# Mutating a nanobody against holo-[acyl-carrier-protein] synthase

The target is bacterial holo-[acyl-carrier-protein] synthase.

Target sequence: MVLGVGIDIIEVSRIKQSIENYGERFLNRIYTPDEIEYSNAFKDKKYLHFAARFAAKEAFSKAIGTGLTDGFHFKEISISNKSNGEPHIILSGNTLERYAGEIFHISLSHINDVAVATVIREKI

Starting nanobody, numbered sequentially rather than by an antibody scheme: QLQLQESGPGLVKPSETLSLTCTVSGGSGDLDLYYSGWIRQPPGKGLEWIGHILGPVHANYNPSLENRVTISVDTSKNQFSLKLSSVTAADTAVYYCAREDEDEETDKFRLYRGQGTLVTVSS

Predicted structure:
């Protein structure tokens, strides 16, 4: 049963500007170490990967519908890629405990300076 | 010690705009790097997420309110604000500002809330 759907769109240049202005302080507030390592491997395209992951975390907050009210923390939601490049969501901490038994599906896309993510919240 | 204080009118007429300000004092760093947001609790109901913003970068709103809500940040004053347009009696609630910050003792992030302010929508 689908319990929620979230979508978010962000300009890649906004994420790039935040990273240029704040560096590691911005990255460490939003992303897991694994996400930072993965994204940085793309060099000049790294900002696209950071932007897509940011959009995914925001889409997740919309899919659950609670935003900050439940102690939501962006680093407890990590986007990882399978060997074939397919993205998936890994939950940790309080977010994992709270949404145990639920499944979150994700899709990412981009064109030019725009990244988009959608998250489908499902209970079996 | 991080402190959050809501301020603004406690009474708003139907169809007008509800406007609140949160003043942040204390805390661990730049307002630009923290999630700040608004939640509310209508009488006899649970907490409802209104929206949040990461500094001046990106705001995300509850879809049910998105058409009527704006959250903004004034980093020079350590303040962020809520505007909710076209209010009705259904918007009567206790409004809380909130900020995610690090708990210095545990190194975990925690949501900090103000004491809340009652806003009544009435003729």
């Amino acid at each position: 049963m689908v319990l929620g759907v979230g979508i978010d769109i962000i300009e890649v240049s906004r994420i790039k500007q935040s990273i240029e202005n704040y560096g590691e302080r911005f990255l460490n507030r939003i992303y897991t170490p694994d996400e930072i390592e993965y994204s940085n491997a793309f060099k000049d395209k790294k900002y696209l990967h950071f932007a897509a992951r940011f959009a995914a975390k925001e889409a997740f907050s919309k899919a659950i519908g609670t935003g900050l009210t439940d102690g939501f923390h962006f680093k407890e939601i990590s986007i990882s890629n399978k060997s074939n490049g397919e993205p998936h969501i890994i939950l940790s901490g309080n977010t994992l405990e709270r949404y145990a038994g639920e499944i979150f599906h994700i899709s990412l896309s981009h064109i030019n300076d725009v990244a988009v993510a959608t998250v489908i919240r499902e209970k079996i | 010690q991080l402190q959050l204080q809501e301020s603004g009118p406690g009474l708003v007429k139907p169809s007008e705009t509800l406007s609140l300000t949160c003043t942040v004092s204390g805390g661990s760093g730049d307002l630009d790097l923290y999630y700040s947001g608004w939640i509310r609790q209508p009488p006899g109901k649970g907490l409802e997420w209104i929206g949040h913003i990461l500094g001046p970068v990106h705001a995300n709103y509850n879809p049910s309110l998105e058409n009527r809500v704006t959250i903004s940040v004034d980093t020079s004053k350590n303040q962020f604000s809520l505007k909710l347009s076209s209010v009705t009696a259904a918007d009567t609630a206790v409004y809380y500002c909130a900020r995610e910050d690090e708990d210095e003792e545990t190194d975990k992030f925690r949501l900090y809330r103000g004491q809340g302010t009652l806003v009544t929508v009435s003729s």

Every structure and every effect on binding here is a computed prediction, not a measurement.

## F109Y + L111D

In the binder's CDR3 loop, F109 rests against target H73 and K75, and L111 against target L68 and T69. Basically, the pair leaves predicted binding where it was. Y109 adds target E76, while D111 only grazes the surface. A gain may offset a loss, or neither may matter much. The starting design remains the running best.

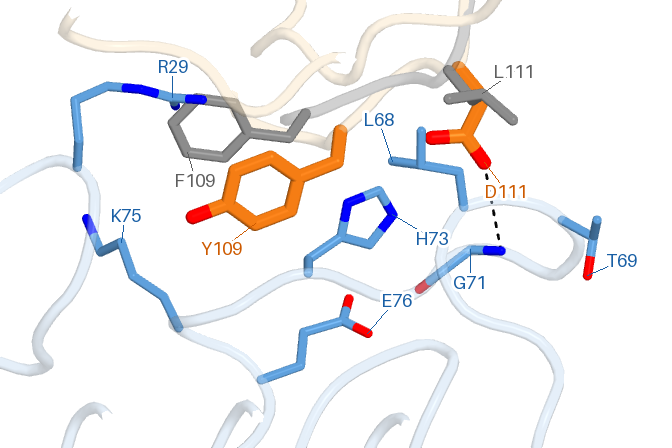
F109Y + L111D, with old side chains in gray, new ones in orange, and target residues including L68, H73 and K75 in blue. Dashes in these pictures mark polar contacts in a single prediction; the text goes by what most predictions agree on, which may be fewer bonds.

## P56L + F109Y

P56 in CDR2 brushes target R14, and F109 lies on target H73 and K75. Incorporating these mutations is predicted to leave affinity about the same. L56 remains peripheral, while Y109 reaches target E76 and hydrogen-bonds to target K75. An extra hydrogen bond need not improve a design.

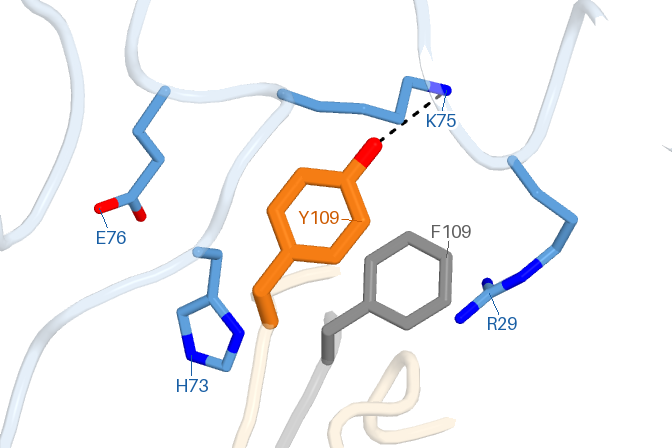
F109Y beside target R29, H73, K75 and E76.

## Y35V + H58V

Y35 in CDR1 contacts target I30, L68 and F74. H58 in CDR2 hydrogen-bonds to target D8 and touches target I10, F54 and E58. Introduced into the binder, the two valines give a predicted affinity that is conserved. V35 keeps only target F74, and V58 only target F54. The lost contacts may be dispensable, or new framework packing against target L68 and T69 may compensate.

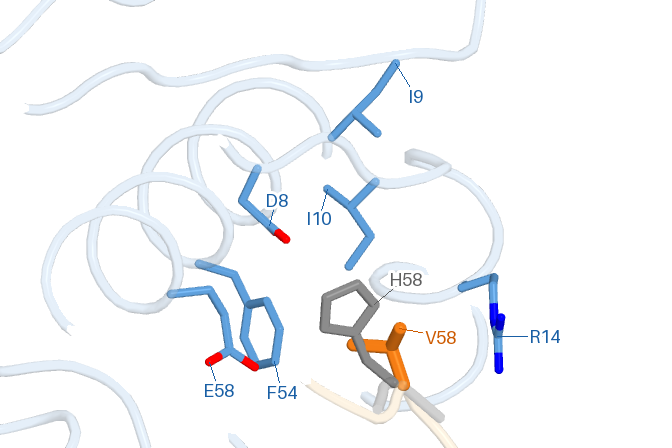
H58V near target D8, I10, F54 and E58.

## D32N + E102Y

D32 in CDR1 hydrogen-bonds to target Y22, while E102 in CDR3 hardly reaches target R29. Carrying both mutations, the modelled complex appears more stable than the running best, and this mutant takes over. N32 preserves the old contact, Y102 hydrogen-bonds to target K75, and binder D30 and P56 gain hydrogen bonds to target Y22 and R14, respectively. The newly engaged tyrosine is a plausible contributor, though its effect is not isolated.

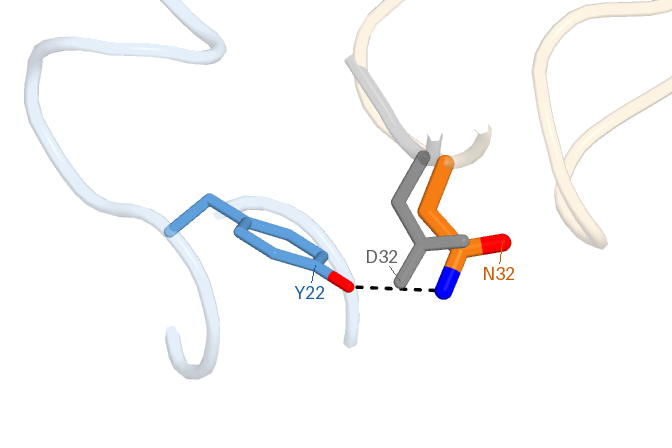
D32N beside target Y22.

## G37N + N60D

G37 in CDR1 skims target L68. N60 in CDR2 hydrogen-bonds to the side chain and backbone of target E58 and leans on target K62. In the prediction, the pair probably impairs binding. N37 finds no lasting partner. D60 forms a salt bridge with target K62 but sits near the acidic target D8 and E58, so repulsion may outweigh attraction.

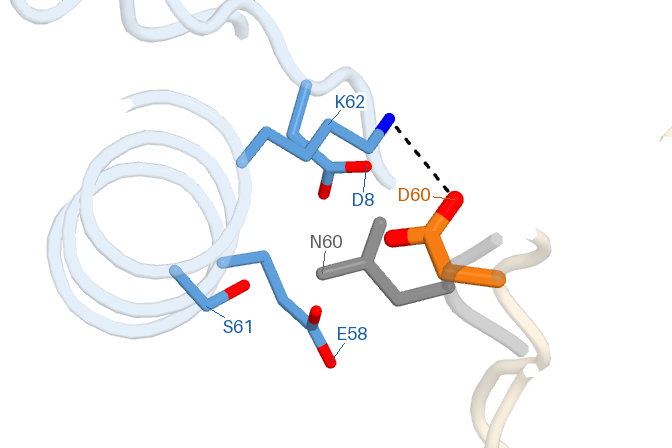
N60D among target D8, E58, S61 and K62.

## N32D + Y35I

N32 hydrogen-bonds to target Y22, and Y35 contacts target I30 and F74. Modelled with the target, this mutant is seemingly no different as a binder. D32 keeps the hydrogen bond, suggesting that either an acid or an amide serves there. I35 retains only target F74, as valine did, so the tyrosine ring again looks optional.

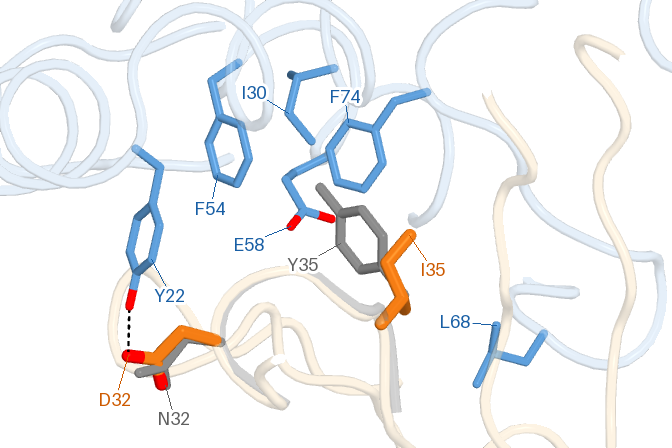
N32D + Y35I with target Y22, I30, L68 and F74.

## L33K + V57T

L33 in CDR1 nestles against target Y22, R25 and F26. V57 in CDR2 touches target F54 and makes a backbone hydrogen bond to target R14. Basically, the pair pushes predicted binding sharply downward. K33 loses target F26 and brings positive charge near target R25, while T57 touches target R14 without the hydrogen bond. Repulsion and lost hydrophobic packing could both contribute.

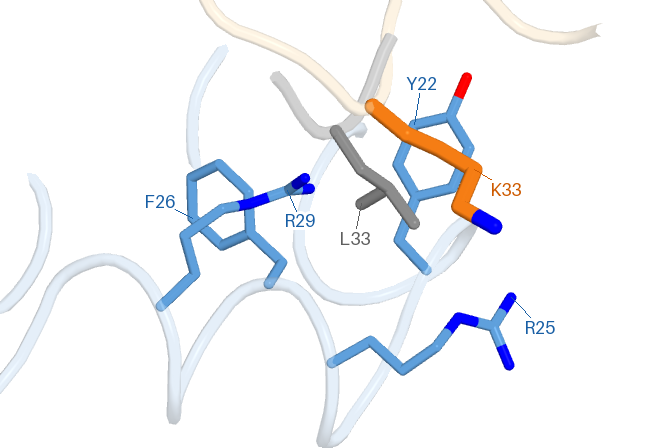
L33K beside target Y22, R25, F26 and R29.

## P56Q + N60R

P56 makes a backbone hydrogen bond to target R14, and N60 bonds to target E58. Incorporating these mutations is expected to reduce affinity. Q56 keeps its bond. R60 gains a salt bridge with target E58 and hydrogen bonds to target S61 and T66, but loses the bond to the target E58 backbone. These favorable-looking contacts do not readily explain the decline, though arginine may be too bulky here.

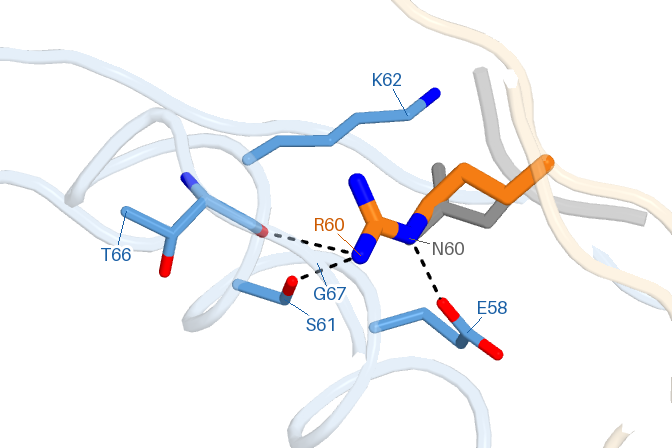
N60R near target E58, S61, K62 and T66.

## D30N + L33K

D30 in CDR1 hydrogen-bonds to target Y22, and L33 covers target Y22, R25 and F26. Introduced together, the mutations give a computed affinity that is compromised. N30 loses steady contact, and K33 no longer packs against target R25 or F26. Both lysine-bearing mutants fare poorly, suggesting that this partly aromatic patch prefers a hydrophobic side chain.

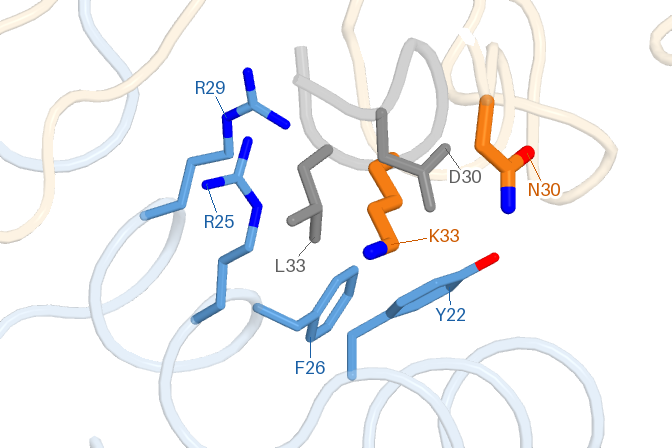
D30N + L33K with target Y22, R25, F26 and R29.

## E100I + F109Y

E100 in CDR3 touches target L68 and hydrogen-bonds to target H73, while F109 contacts target H73 and K75. With both replaced, the modelled complex appears as stable as the running best. I100 keeps only target L68, and Y109 bonds to the backbone of target R29. New hydrogen bonds, including ones from binder Y35 and Y102, may cover the loss.

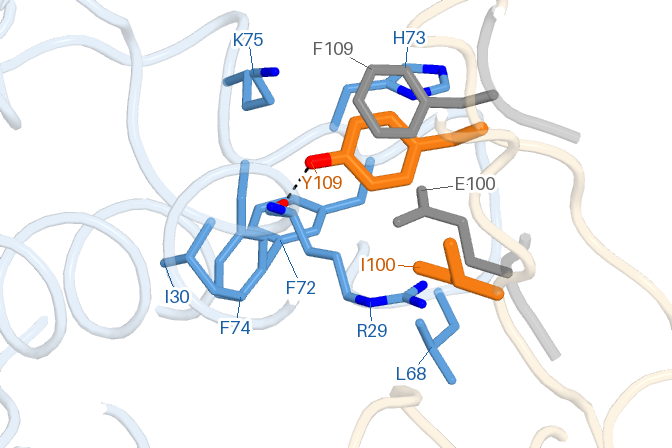
E100I + F109Y near target R29, L68, H73 and K75.

## Y35F + V57I

Y35 sits against target I30 and F74, while V57 touches target F54 and bonds through its backbone to target R14. As modelled, the pair probably improves binding, and it joins the running best. F35 adds target L68. I57 keeps the backbone bond and now meets target S18 and F26, and binder E66 gains a salt bridge with target K62. Removing a hydroxyl and adding a carbon may suit these largely nonpolar surroundings, but the credit cannot be divided.

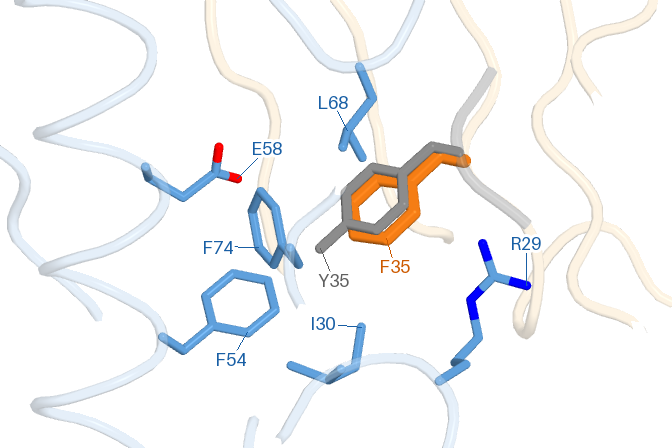
Y35F among target I30, F54, L68 and F74.

## I57E + N60E

I57 lies against target S18 and F26, and N60 hydrogen-bonds to target E58. Modelled in the complex, the double glutamate mutant is seemingly a weaker binder. E57 loses that packing. E60, like aspartate before it, pairs with target K62 but approaches the like charges of target D8 and E58. With either charge appearing in poorer mutants, position 60 seems to favor a compact, neutral amide.

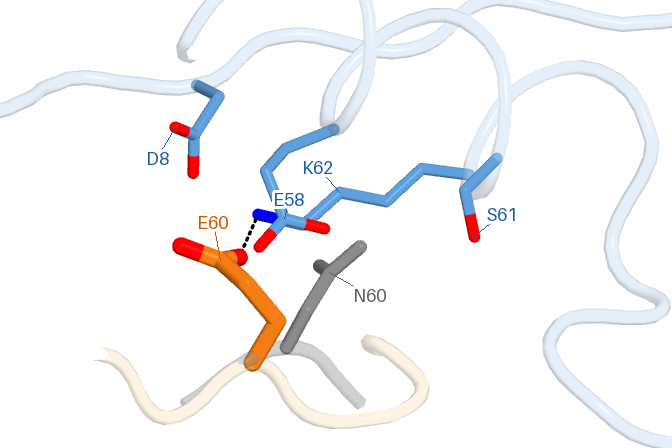
N60E among target D8, E58, S61 and K62.

## D30N + H52S

D30 hydrogen-bonds to target Y22. H52 in CDR2 bonds to target E58 and the target L68 backbone, lying against target G67 and L68. Basically, these mutations push predicted binding downward. N30 again disengages, and S52 touches target L68 but makes neither hydrogen bond. Serine is probably too short to span the two partners, although either mutation could cause the decline.

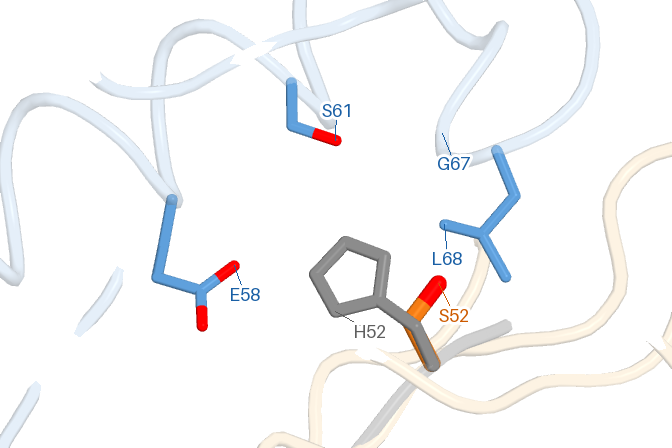
H52S beside target E58, S61, G67 and L68.

## H52A + D101Y

H52 links target E58 and L68, whereas D101 in CDR3 only brushes target R29. Incorporating this pair is predicted to reduce affinity greatly. A52 retains just the packing against target L68, and Y101 has no persistent contact. Since D101 touched so little, losing the histidine is the likelier cause, in keeping with the serine mutant.

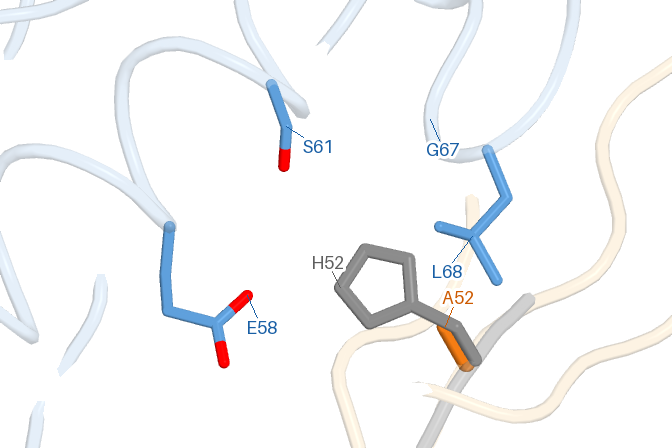
H52A beside target E58, S61, G67 and L68.

## H58G + Y102F

H58 contacts target D8, I10, F54 and E58. Y102 touches target N28 and R29 and hydrogen-bonds to target K75. Introduced into the binder, the mutations leave predicted affinity essentially conserved. G58 makes no steady contact, and F102 keeps only target R29. Binder I57 picks up target I15 and F54, perhaps compensating. For all its contacts, H58 again looks replaceable.

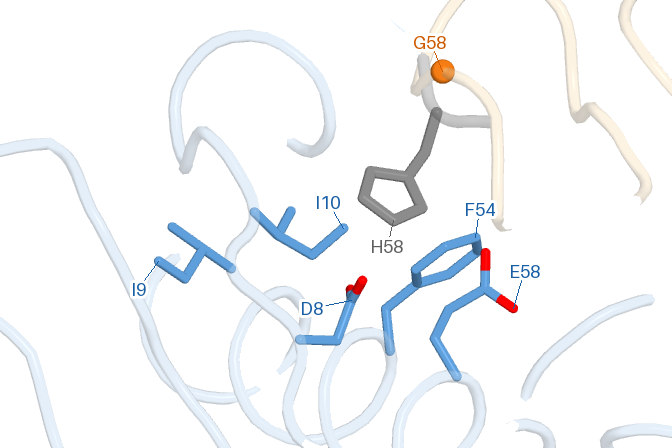
H58G near target D8, I10, F54 and E58.

## F35L + F109Y

F35 contacts target I30, L68 and F74, and F109 rests on target H73 and K75. Carrying this pair, the modelled complex appears more stable than the running best, so both mutations are kept. L35 trades target I30 for F72, and Y109 hydrogen-bonds to the backbones of target R29 and K75. F109Y brought no net gain in earlier pairings, so the benefit may come from leucine's fit or from the combination in this background.

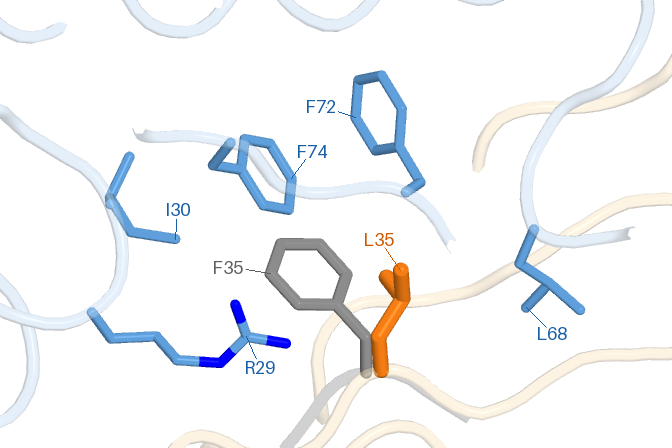
F35L among target I30, L68, F72 and F74.

## P56L + L111D

P56 grazes target R14, and L111 now lies against target D70. In the prediction, these mutations probably make no difference to binding. L56 stays marginal, and D111 hydrogen-bonds to target H73. Both also appeared in earlier neutral mutants, suggesting tolerant positions.

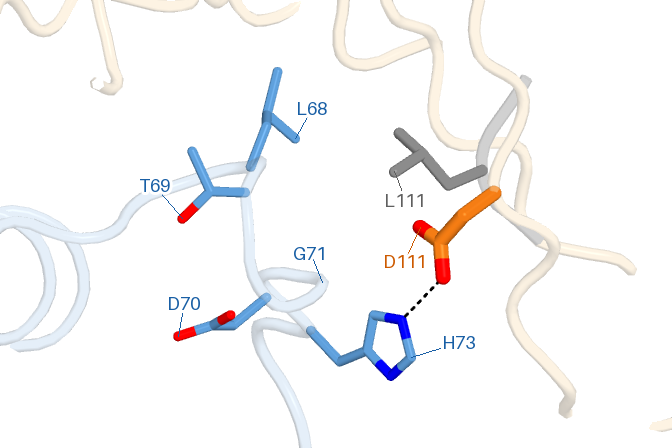
L111D near target T69, D70, G71 and H73.

## I57V + E104D

I57 contacts target R14 and F26, and E104 in CDR3 hydrogen-bonds to target N28. Modelled with the target, this mutant seemingly binds no differently. V57 shifts to target F54, while D104 keeps its bond despite being shorter. Isoleucine at 57 therefore seems inessential in this background, and the running best stands.

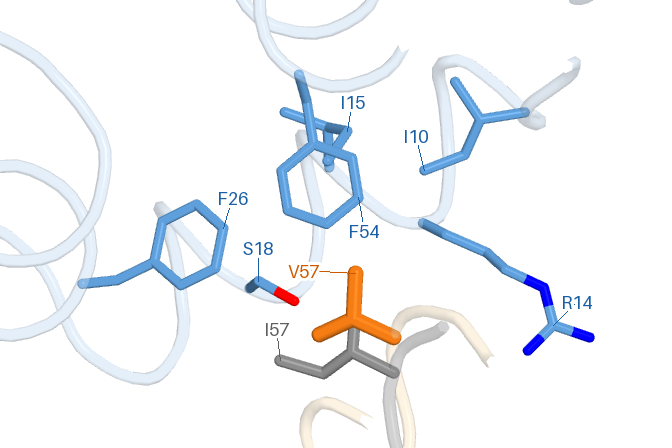
I57V near target R14, S18, F26 and F54.

## The final design and what the target wants

The best design carries D32N + Y35L + V57I + E102Y + F109Y. It is predicted to bind far better than the starting nanobody, with a confidently modelled interface.

Final sequence: QLQLQESGPGLVKPSETLSLTCTVSGGSGDLNLYLSGWIRQPPGKGLEWIGHILGPIHANYNPSLENRVTISVDTSKNQFSLKLSSVTAADTAVYYCAREDYDEETDKYRLYRGQGTLVTVSS

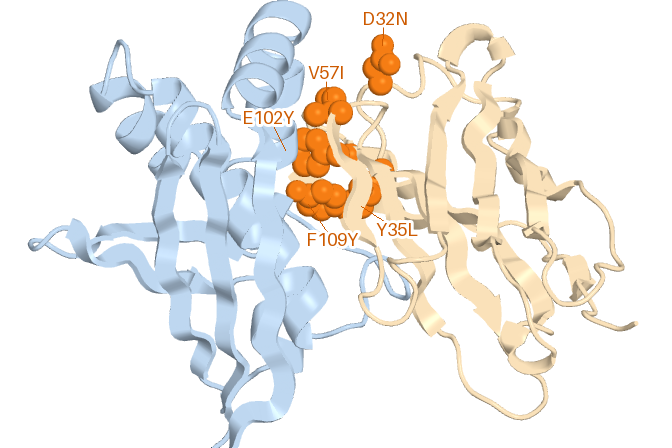
The final complex, with the target pale blue, the binder pale orange, and side chains that differ from the start as orange spheres.

Because the mutations came in pairs, the preferences of single positions are inferences. The predictions most consistently favor keeping three binder residues: hydrophobic L33 against target Y22, R25 and F26; H52 reaching between target E58 and the loop around target L68; and neutral N60 hydrogen-bonding among target E58, S61 and K62.

Around that core, they favor a nonpolar side chain such as leucine at binder position 35, isoleucine or valine at 57, and aromatic residues at 102 and 109 beside target R29 and K75. Binder positions 32, 56, 58, 100, 104 and 111 tolerate the substitutions tried.

The predictions argue against lysine at 33, small residues at 52 and either charge at 60. D30N and polar residues at 57 also warrant caution, though they appear only alongside other suspect mutations.